Student: Which surface of the target does this binder cover?

Tutor: The target is a MoaD/ThiS family protein from Pontibacillus. The binder, a nanobody, covers a largely hydrophobic stretch of strands, a neighbouring loop with acidic and aromatic side chains, and the edge of the C-terminal tail. Every structure and binding outcome here is computed rather than measured.

Student: The target sequence is: MVKVLLLAQFQEAAGRESVEMEAGGQTVAHVKSTLKENYNVLDLDHAQVTVNDEYKDMDTELSDGDTVAFIPPQS

The starting nanobody is: EVQLLESGGGLVQAGDSLRLSCAASGRTFSINTMGWFRQAPGKEREFVAAIFLRSGVNWYADSVKGRFTISRDNAKNTVYLQMNSLKPEDTAIYYCAASRKVLTMSPYDENKYDYWGQGTQVTVSS

Modelled complex:
């Protein structure tokens, strides 16, 4: 399981702070795509992303127990 | 290494405003979260506010929400704490802190912060 945090207006748009997802062995890009499919109101195209509190890019591979956060760009 | 220097503290009356500044110097490219903590005499240090330097996403302690505003000026490597409607219970030493991490889960946890300023005294008289 990977924990996915939705910060600020992403949290408001999705109606929840976080989602748990079977995404170990997948990339951040796959998590982003799954979120867009499940929460079509989320505009994640310009989001900053962290894995375990470090900025990471879309091709980063995830492991079980990882926390991925989607952070809105500068408001 | 990062050095943090607070300024803007002082003695004010209840209902007044103050703005604190925290200037970061040194390896400032390595910090991602900055925050404010405060410690009143005889009490534990407590979280006040935090901000992610890139995005501006922020948090506040419940006791200051609606009265205090954290902001940053990345060109100056400085964060600010605008403190409005000050109360005597806001009297404390205010500390600036910085973390190399983007504290998405624990911006309120002082143990997650790598660098600390010396503090600036804020005294609010009734």
């Amino acid at each position: 399981m990977v924990k996915v945090l939705l910060l600020a207006q992403f949290q408001e748009a999705a109606g929840r702070e976080s989602v748990e997802m079977e995404a170990g062995g997948q990339t951040v890009a796959h998590v982003k795509s799954t979120l867009k499919e499940n929460y079509n109101v989320l505009d994640l195209d310009h989001a900053q992303v962290t894995v375990n509190d470090e900025y990471k890019d879309m091709d980063t591979e995830l492991s079980d127990g990882d926390t991925v956060a989607f952070i809105p760009p500068q408001s | 290494e990062v050095q943090l220097l607070e300024s803007g503290g002082g003695l004010v009356q209840a209902g007044d405003s103050l703005r604190l500044s925290c200037a970061a110097s040194g390896r400032t490219f390595s910090i991602n979260t900055m925050g404010w903590f405060r410690q009143a005499p005889g009490k534990e240090r407590e979280f006040v506010a935090a901000i992610f330097l890139r995005s501006g996403v922020n948090w506040y302690a419940d006791s200051v929400k609606g009265r205090f505003t954290i902001s940053r000026d990345n060109a100056k490597n400085t964060v600010y704490l605008q403190m409005n409607s000050l109360k005597p219970e806001d009297t404390a030493i205010y500390y600036c802190a910085a973390s190399r991490k983007v504290l998405t889960m624990s911006p309120y946890d002082e143990n997650k912060y790598d660098y600390w300023g010396q503090g600036t005294q804020v005294t609010v008289s009734s």

How do they meet?

Tutor: Numbering runs sequentially along each chain, without an antibody scheme. In the binder's CDR1, Asn32 rests against target Tyr55. In CDR2, Phe52 covers target Leu7 and Ile71, while Arg54 lies against target Gln48 and Tyr55.

In CDR3, Lys101 meets target Asp53 and forms a salt bridge with Glu54. Binder Val102 touches target Thr50 and Tyr55 and shares a backbone-to-backbone hydrogen bond with Asp53. Binder Thr104 sits against target Leu7 and Ala69, hydrogen bonding to Asp53 through both backbone and side chain. Binder Met105 reaches target Leu5 and Thr67.

Student: Each round edits the current lead, initially this nanobody. How does predicted affinity change with Arg54Tyr?

Tutor: It falls sharply. The tyrosine keeps arginine's contact with target Gln48 but loses Tyr55, and binder Phe52 comes off target Leu7. A rigid ring may be unable to follow the path of the flexible arginine.

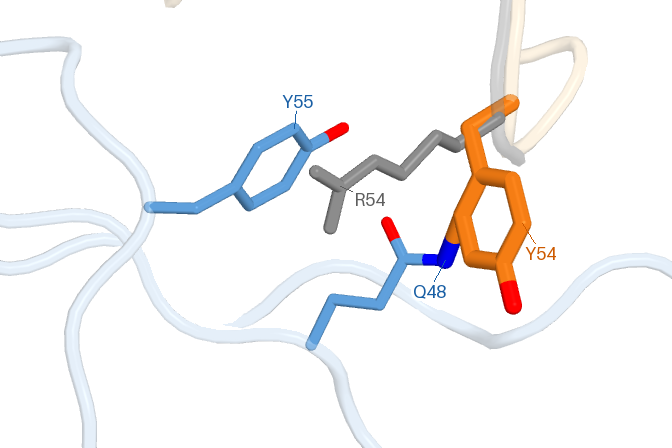
Arg54Tyr near target Gln48 and Tyr55, with the old side chain gray, the new one orange and target residues blue. Each close-up shows one of several predicted models, with close polar atoms joined by dashes; only those that persist from model to model count as bonds in the text.

Student: Does Arg54Lys/Val57Trp bind more or less avidly than the current lead?

Tutor: Much less avidly, by prediction. Binder Val57, in CDR2, only grazes target Ala8, Ile71 and Pro72. The variant has no reliable placement, so contacts cannot tell us whether the bulky tryptophan or the shorter lysine is responsible.

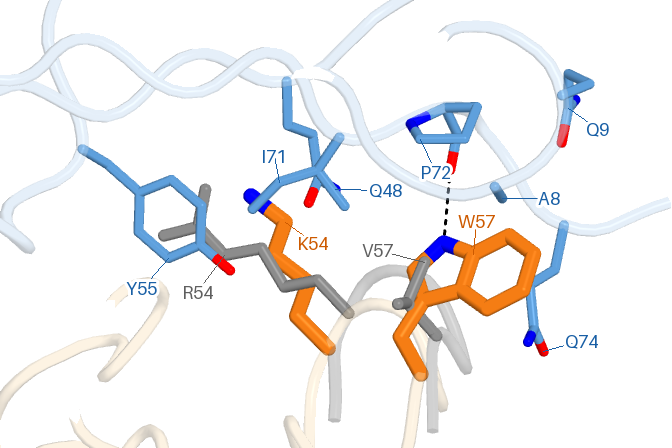
Arg54Lys/Val57Trp near target Ala8, Gln48, Tyr55 and Ile71.

Student: How does Val57Gln/Leu103Ile stack up against the current lead?

Tutor: Far behind it in predicted binding. Both positions remain peripheral, with the glutamine skimming target Leu7 and Ala8 and the CDR3 isoleucine, like leucine, skimming Asp53. The cost may be indirect: binder Phe52 loses target Leu7, Lys101 its salt bridge, and Met105 target Thr67.

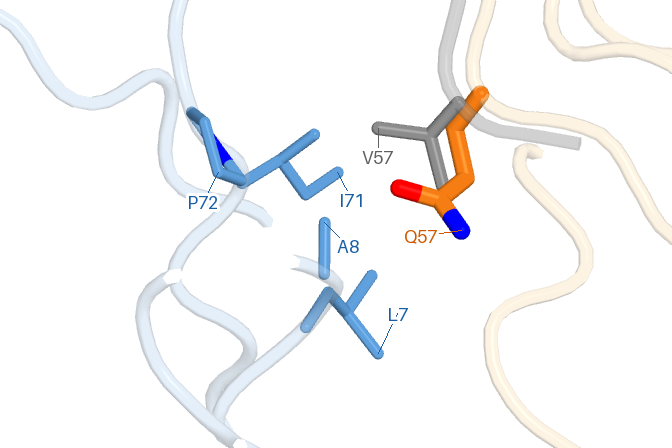
Val57Gln near target Leu7, Ala8, Ile71 and Pro72.

Student: Is Ser55Lys/Thr104Lys beneficial, detrimental or neutral?

Tutor: It is predicted to be strongly detrimental, with no dependable bound arrangement. Binder Ser55, in CDR2, lightly brushes target Gln48, Ile71 and the tail, whereas Thr104 is closely engaged. A long, charged lysine may fit poorly in threonine's partly hydrophobic site, though either edit could be at fault.

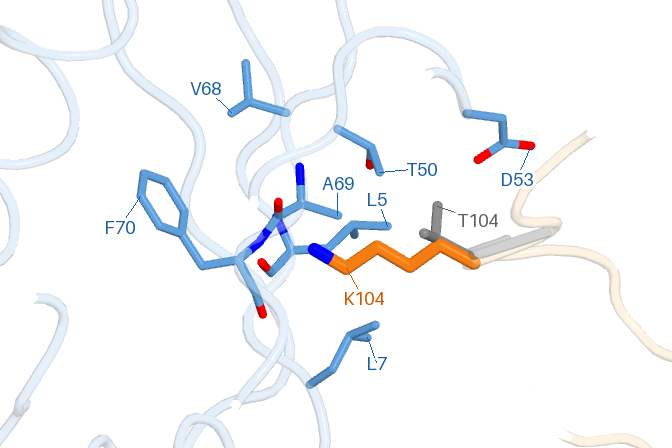
Thr104Lys, overlaid on the earlier design's pose, near target Leu7, Thr50, Asp53 and Ala69.

Student: What binding outcome is expected for Val102Tyr?

Tutor: Likely severely impaired. Valine fits against target Thr50 and Tyr55 while its backbone pairs with Asp53. The variant cannot be placed with confidence, so crowding by the larger ring is only an inference.

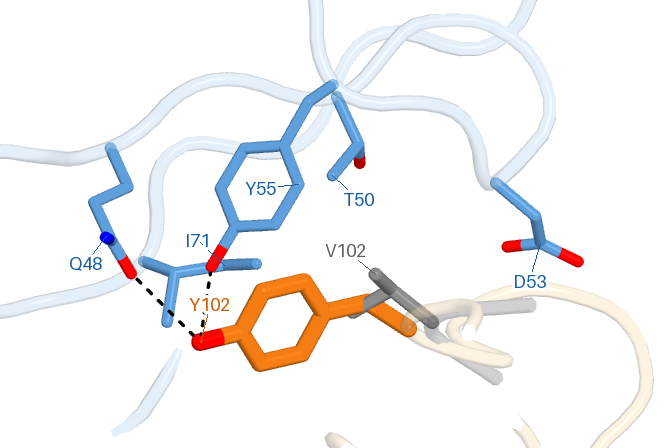
Val102Tyr near target Thr50, Asp53 and Tyr55.

Student: In which direction does Val102Pro push binding?

Tutor: Steeply downward, in the prediction. Proline still touches target Thr50 and Tyr55 and leans on Asp53, but the backbone hydrogen bond disappears, plausibly because proline has no amide hydrogen to donate. Binder Phe52 also loses target Leu7. New contacts, including binder Trp59 against that leucine, do not compensate.

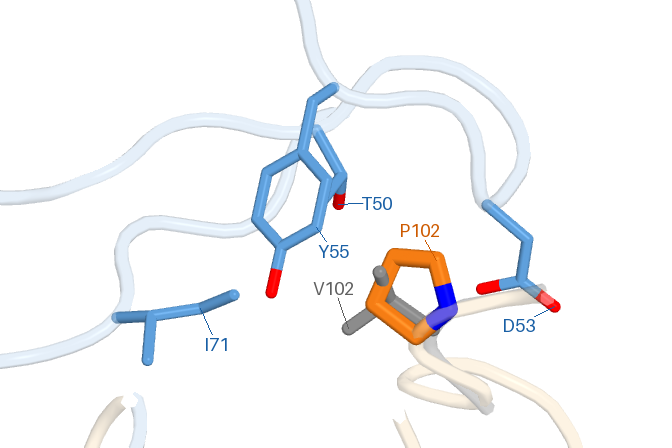
Val102Pro near target Thr50, Asp53 and Tyr55.

Student: What happens to predicted affinity with Phe52Trp?

Tutor: It drops greatly. Phenylalanine lies over target Leu7 and Ile71, and the larger indole may not fit there despite being hydrophobic. There is no trustworthy complex to confirm that.

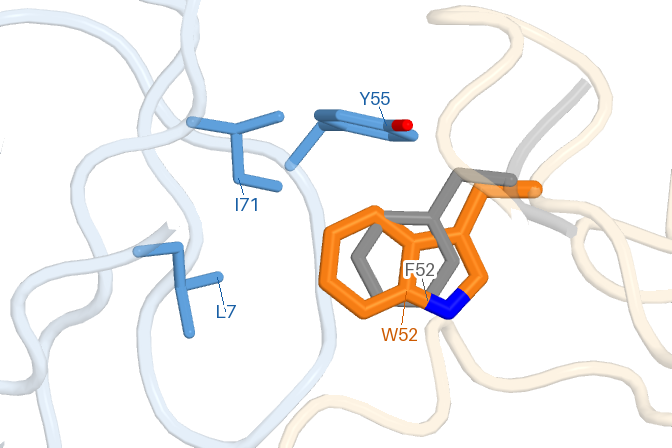
Phe52Trp near target Leu7, Tyr55 and Ile71.

Student: Would Val57Tyr/Lys101Arg bind less or more avidly?

Tutor: Far less avidly, as modelled. Tyrosine makes fuller contact than valine, settling on target Leu7 and Ala8, but binder Phe52 and Thr104 both lose that leucine. Arginine stays against target Asp53 yet loses the salt bridge to Glu54. Keeping a charge does not guarantee keeping its partner.

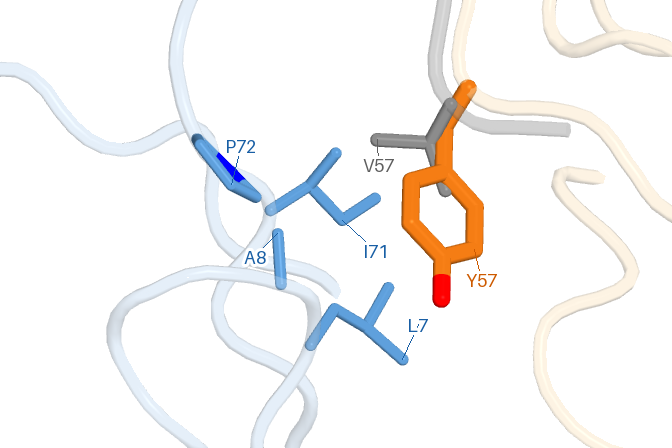
Val57Tyr near target Leu7, Ala8, Ile71 and Pro72.

Student: Where does Ser55Gly/Thr104Tyr stand against the current lead?

Tutor: Far behind in predicted binding, and without a credible docked position. Glycine may loosen CDR2, and tyrosine may be too large to reproduce threonine's hydrogen bonding to target Asp53. This round cannot separate the two.

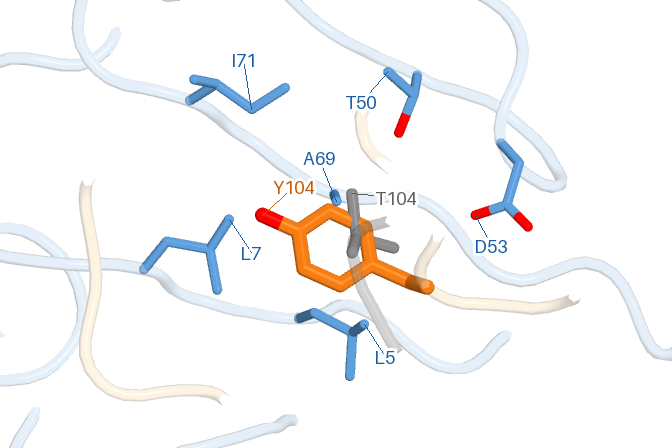
Thr104Tyr near target Leu7, Asp53 and Ala69.

Student: Which label suits Lys101His/Thr104Asn: beneficial, detrimental or neutral?

Tutor: Highly detrimental, by prediction. Histidine is shorter than lysine and mostly uncharged, so it probably pairs poorly with target Glu54. Asparagine lacks threonine's methyl group for target Leu7 and Ala69. Both explanations are tentative because the variant's placement is uncertain.

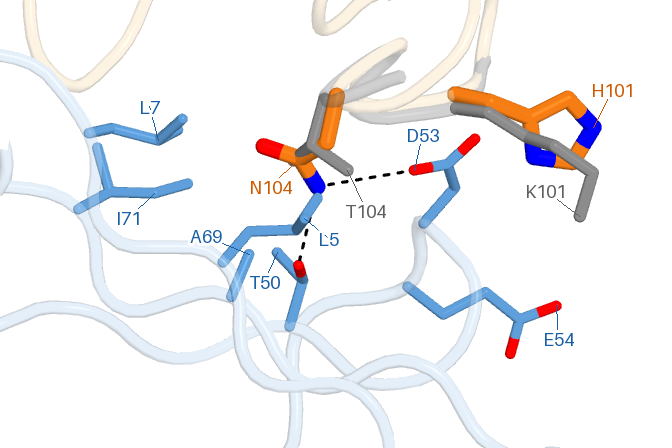
Lys101His/Thr104Asn near target Leu7, Asp53, Glu54 and Ala69.

Student: What should we expect from Val57Met?

Tutor: Binding is likely much impaired. Methionine reaches target Leu7, which valine does not, while binder Phe52 loses it. As with tyrosine here, a larger side chain may disturb its neighbours' fit.

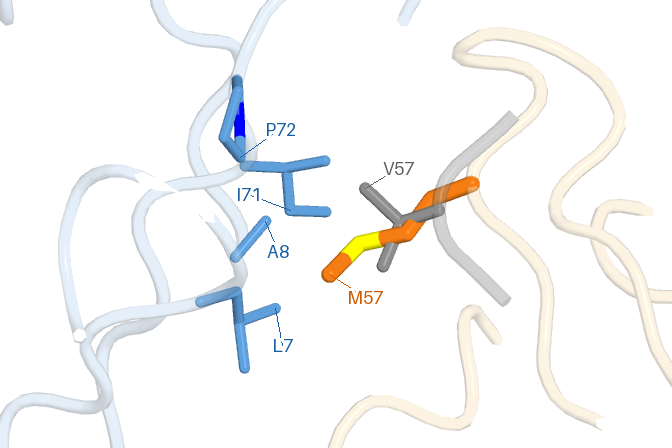
Val57Met near target Leu7, Ala8, Ile71 and Pro72.

Student: Which way does Arg54Lys/Ser55Val move binding?

Tutor: A long way downward, as computed. Lysine hydrogen bonds to target Gln48 and keeps Tyr55, while valine sits more firmly than serine against Gln48 and Ile71. Binder Val57 gains target Ile71, and binder Met105 loses target Thr67. These contacts do not readily explain so large a drop.

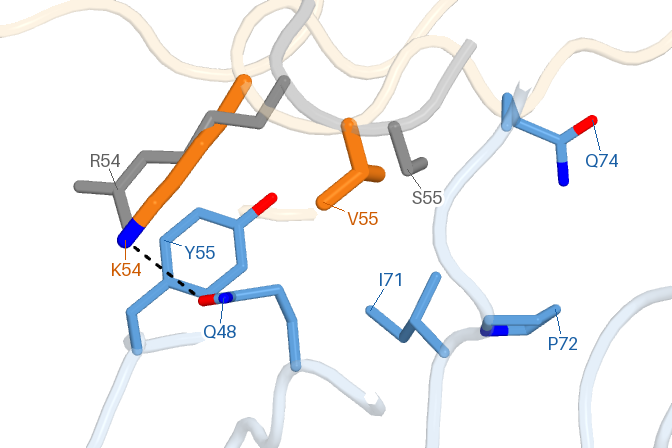
Arg54Lys/Ser55Val near target Gln48, Tyr55 and Ile71.

Student: How does predicted affinity respond to Thr104Gly?

Tutor: It falls heavily, so the starting nanobody remains the current lead. Glycine only skims target Leu5, Leu7 and Asp53, losing threonine's packing and hydrogen bonds. This lone edit suggests that the threonine side chain helps seat CDR3.

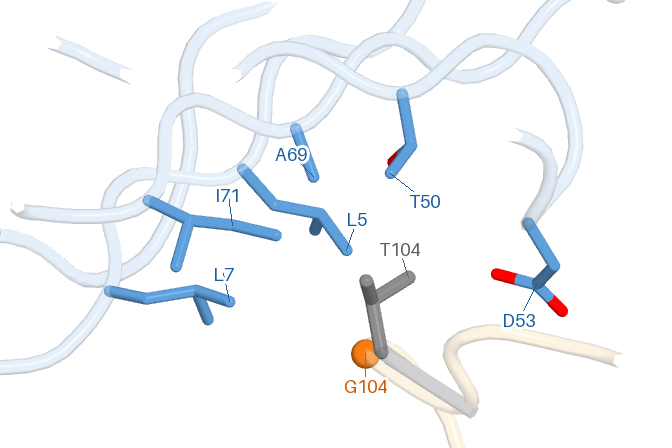
Thr104Gly near target Leu5, Leu7, Asp53 and Ala69.

Student: Does Ser55Gln bind more or less avidly?

Tutor: More avidly, by prediction, and it becomes the current lead. Where serine hardly reaches the surface, glutamine hydrogen bonds to target Gln48 and Tyr55 and rests against Gln48 and Ile71. Its length and neutral amide seem suited to this partly polar patch. Binder Arg54 gives up target Gln48.

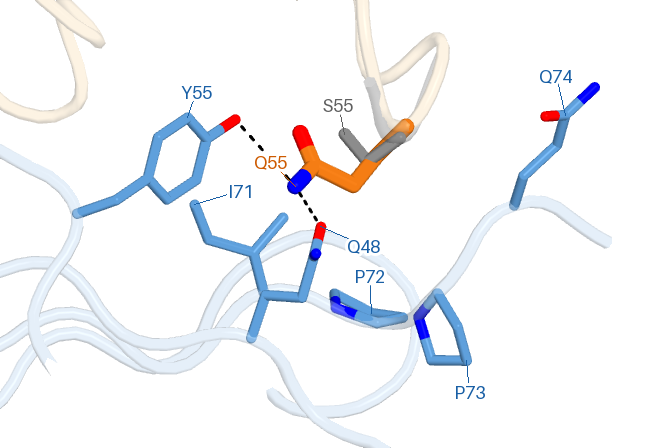
Ser55Gln near target Gln48, Tyr55 and Ile71.

Student: How does Arg54Glu compare with the current lead?

Tutor: Roughly level in predicted binding, so arginine stays. Glutamate trades close contact with target Tyr55 for glancing contacts with Gln48, Tyr55 and Gln74. Tolerance of a charge reversal suggests that arginine contributes little once binder Gln55 engages this patch.

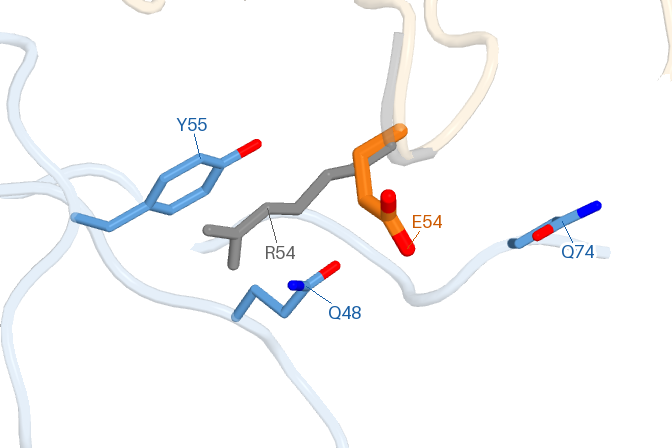
Arg54Glu near target Gln48, Tyr55 and Gln74.

Student: Would you call Phe52Leu/Val102Ala beneficial, detrimental or neutral?

Tutor: Beneficial in the prediction, and both edits join Ser55Gln in the current lead. Leucine keeps target Ile71 but not Leu7. Alanine gives up target Thr50 while retaining Tyr55 and the backbone bond to Asp53. Binder Gln55 now also presses against target Tyr55, and binder Met105 gains a backbone hydrogen bond to target Asp53. Smaller side chains may let the loops settle closer, though neither edit can take the credit alone.

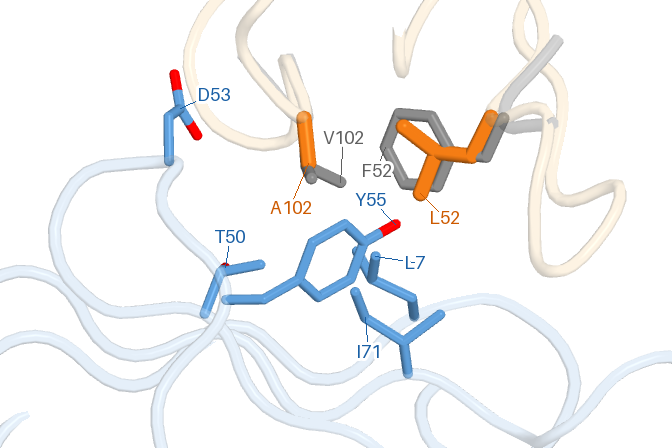
Phe52Leu/Val102Ala near target Leu7, Thr50, Asp53, Tyr55 and Ile71.

Student: What is the expected outcome of Leu52Arg?

Tutor: Binding is likely greatly impaired, so leucine stays. No convincing complex emerges, but replacing a hydrophobic partner for target Ile71 with a long, charged side chain is plausibly costly.

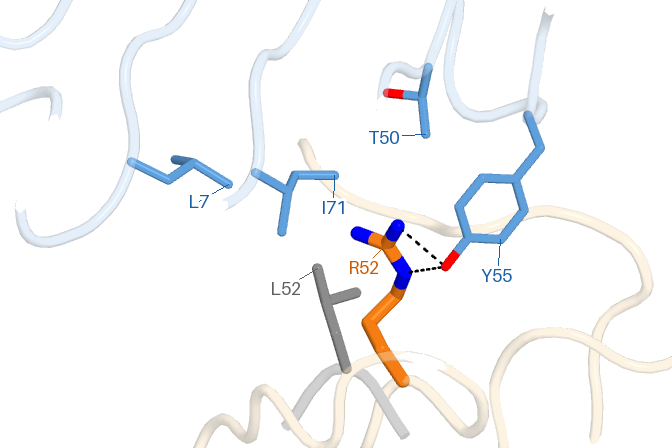
Leu52Arg near target Leu7, Thr50, Tyr55 and Ile71.

Student: In which direction does Thr104Gly/Met105Leu push binding?

Tutor: Downward, as modelled, and neither edit is kept. Glycine retains the backbone bond to target Asp53 but loses threonine's side-chain bond and its packing, which in the current lead spans target Leu7, Ala69 and Ile71. Leucine touches target Leu5 in place of methionine's contacts with Asn52, Asp53 and Thr67, and that position's backbone bond goes too. Binder Val57 gains target Ala8, apparently too little to compensate.

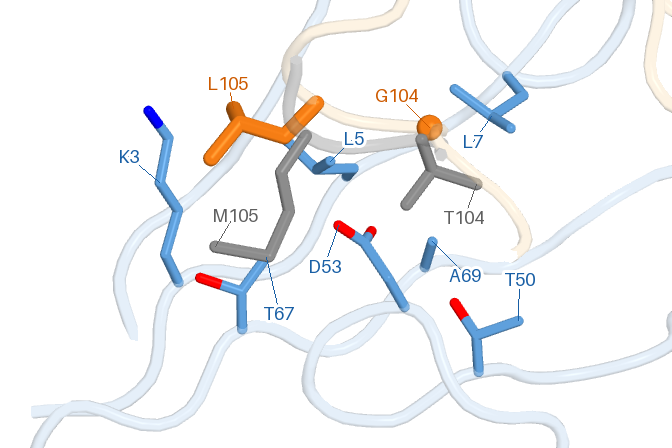
Thr104Gly/Met105Leu near target Leu5, Leu7, Asp53, Thr67 and Ala69.

Student: Which design is best overall?

Tutor: The one carrying Phe52Leu/Ser55Gln/Val102Ala. It is predicted to bind better than the start, with a confidently modelled interface.

Its sequence is: EVQLLESGGGLVQAGDSLRLSCAASGRTFSINTMGWFRQAPGKEREFVAAILLRQGVNWYADSVKGRFTISRDNAKNTVYLQMNSLKPEDTAIYYCAASRKALTMSPYDENKYDYWGQGTQVTVSS

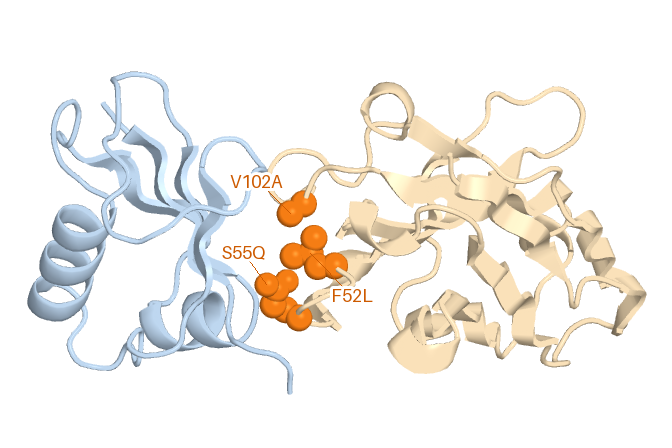
The whole final complex, with the target pale blue, the binder pale orange and the side chains changed by Phe52Leu/Ser55Gln/Val102Ala as orange spheres.

Student: What does this target want from a binder?

Tutor: The predictions favor a CDR3 that hydrogen bonds to target Asp53 through the backbone at binder positions 102, 104 and 105. That goes with a small, non-proline residue at 102 and threonine at 104, which combines a hydroxyl for target Asp53 with compact packing against Leu7, Ala69 and Ile71. Binder Lys101 pairs with target Glu54, and binder Met105 lies against target Asn52 and Thr67, although neither binder residue is edited alone.

In CDR2, they favor glutamine at 55 to bridge target Gln48 and Tyr55, and a moderately sized hydrophobic residue at 52 against target Ile71, with Leu52 supported in combination with Ala102. With that glutamine present, binder position 54 need not be positive.

They disfavor tryptophan or arginine at binder position 52, tyrosine at 102, larger residues at 57, replacement of Thr104 and, at least in the starting design, tyrosine at 54. Overall, they favor compact side chains and well-placed hydrogen bonds over added bulk.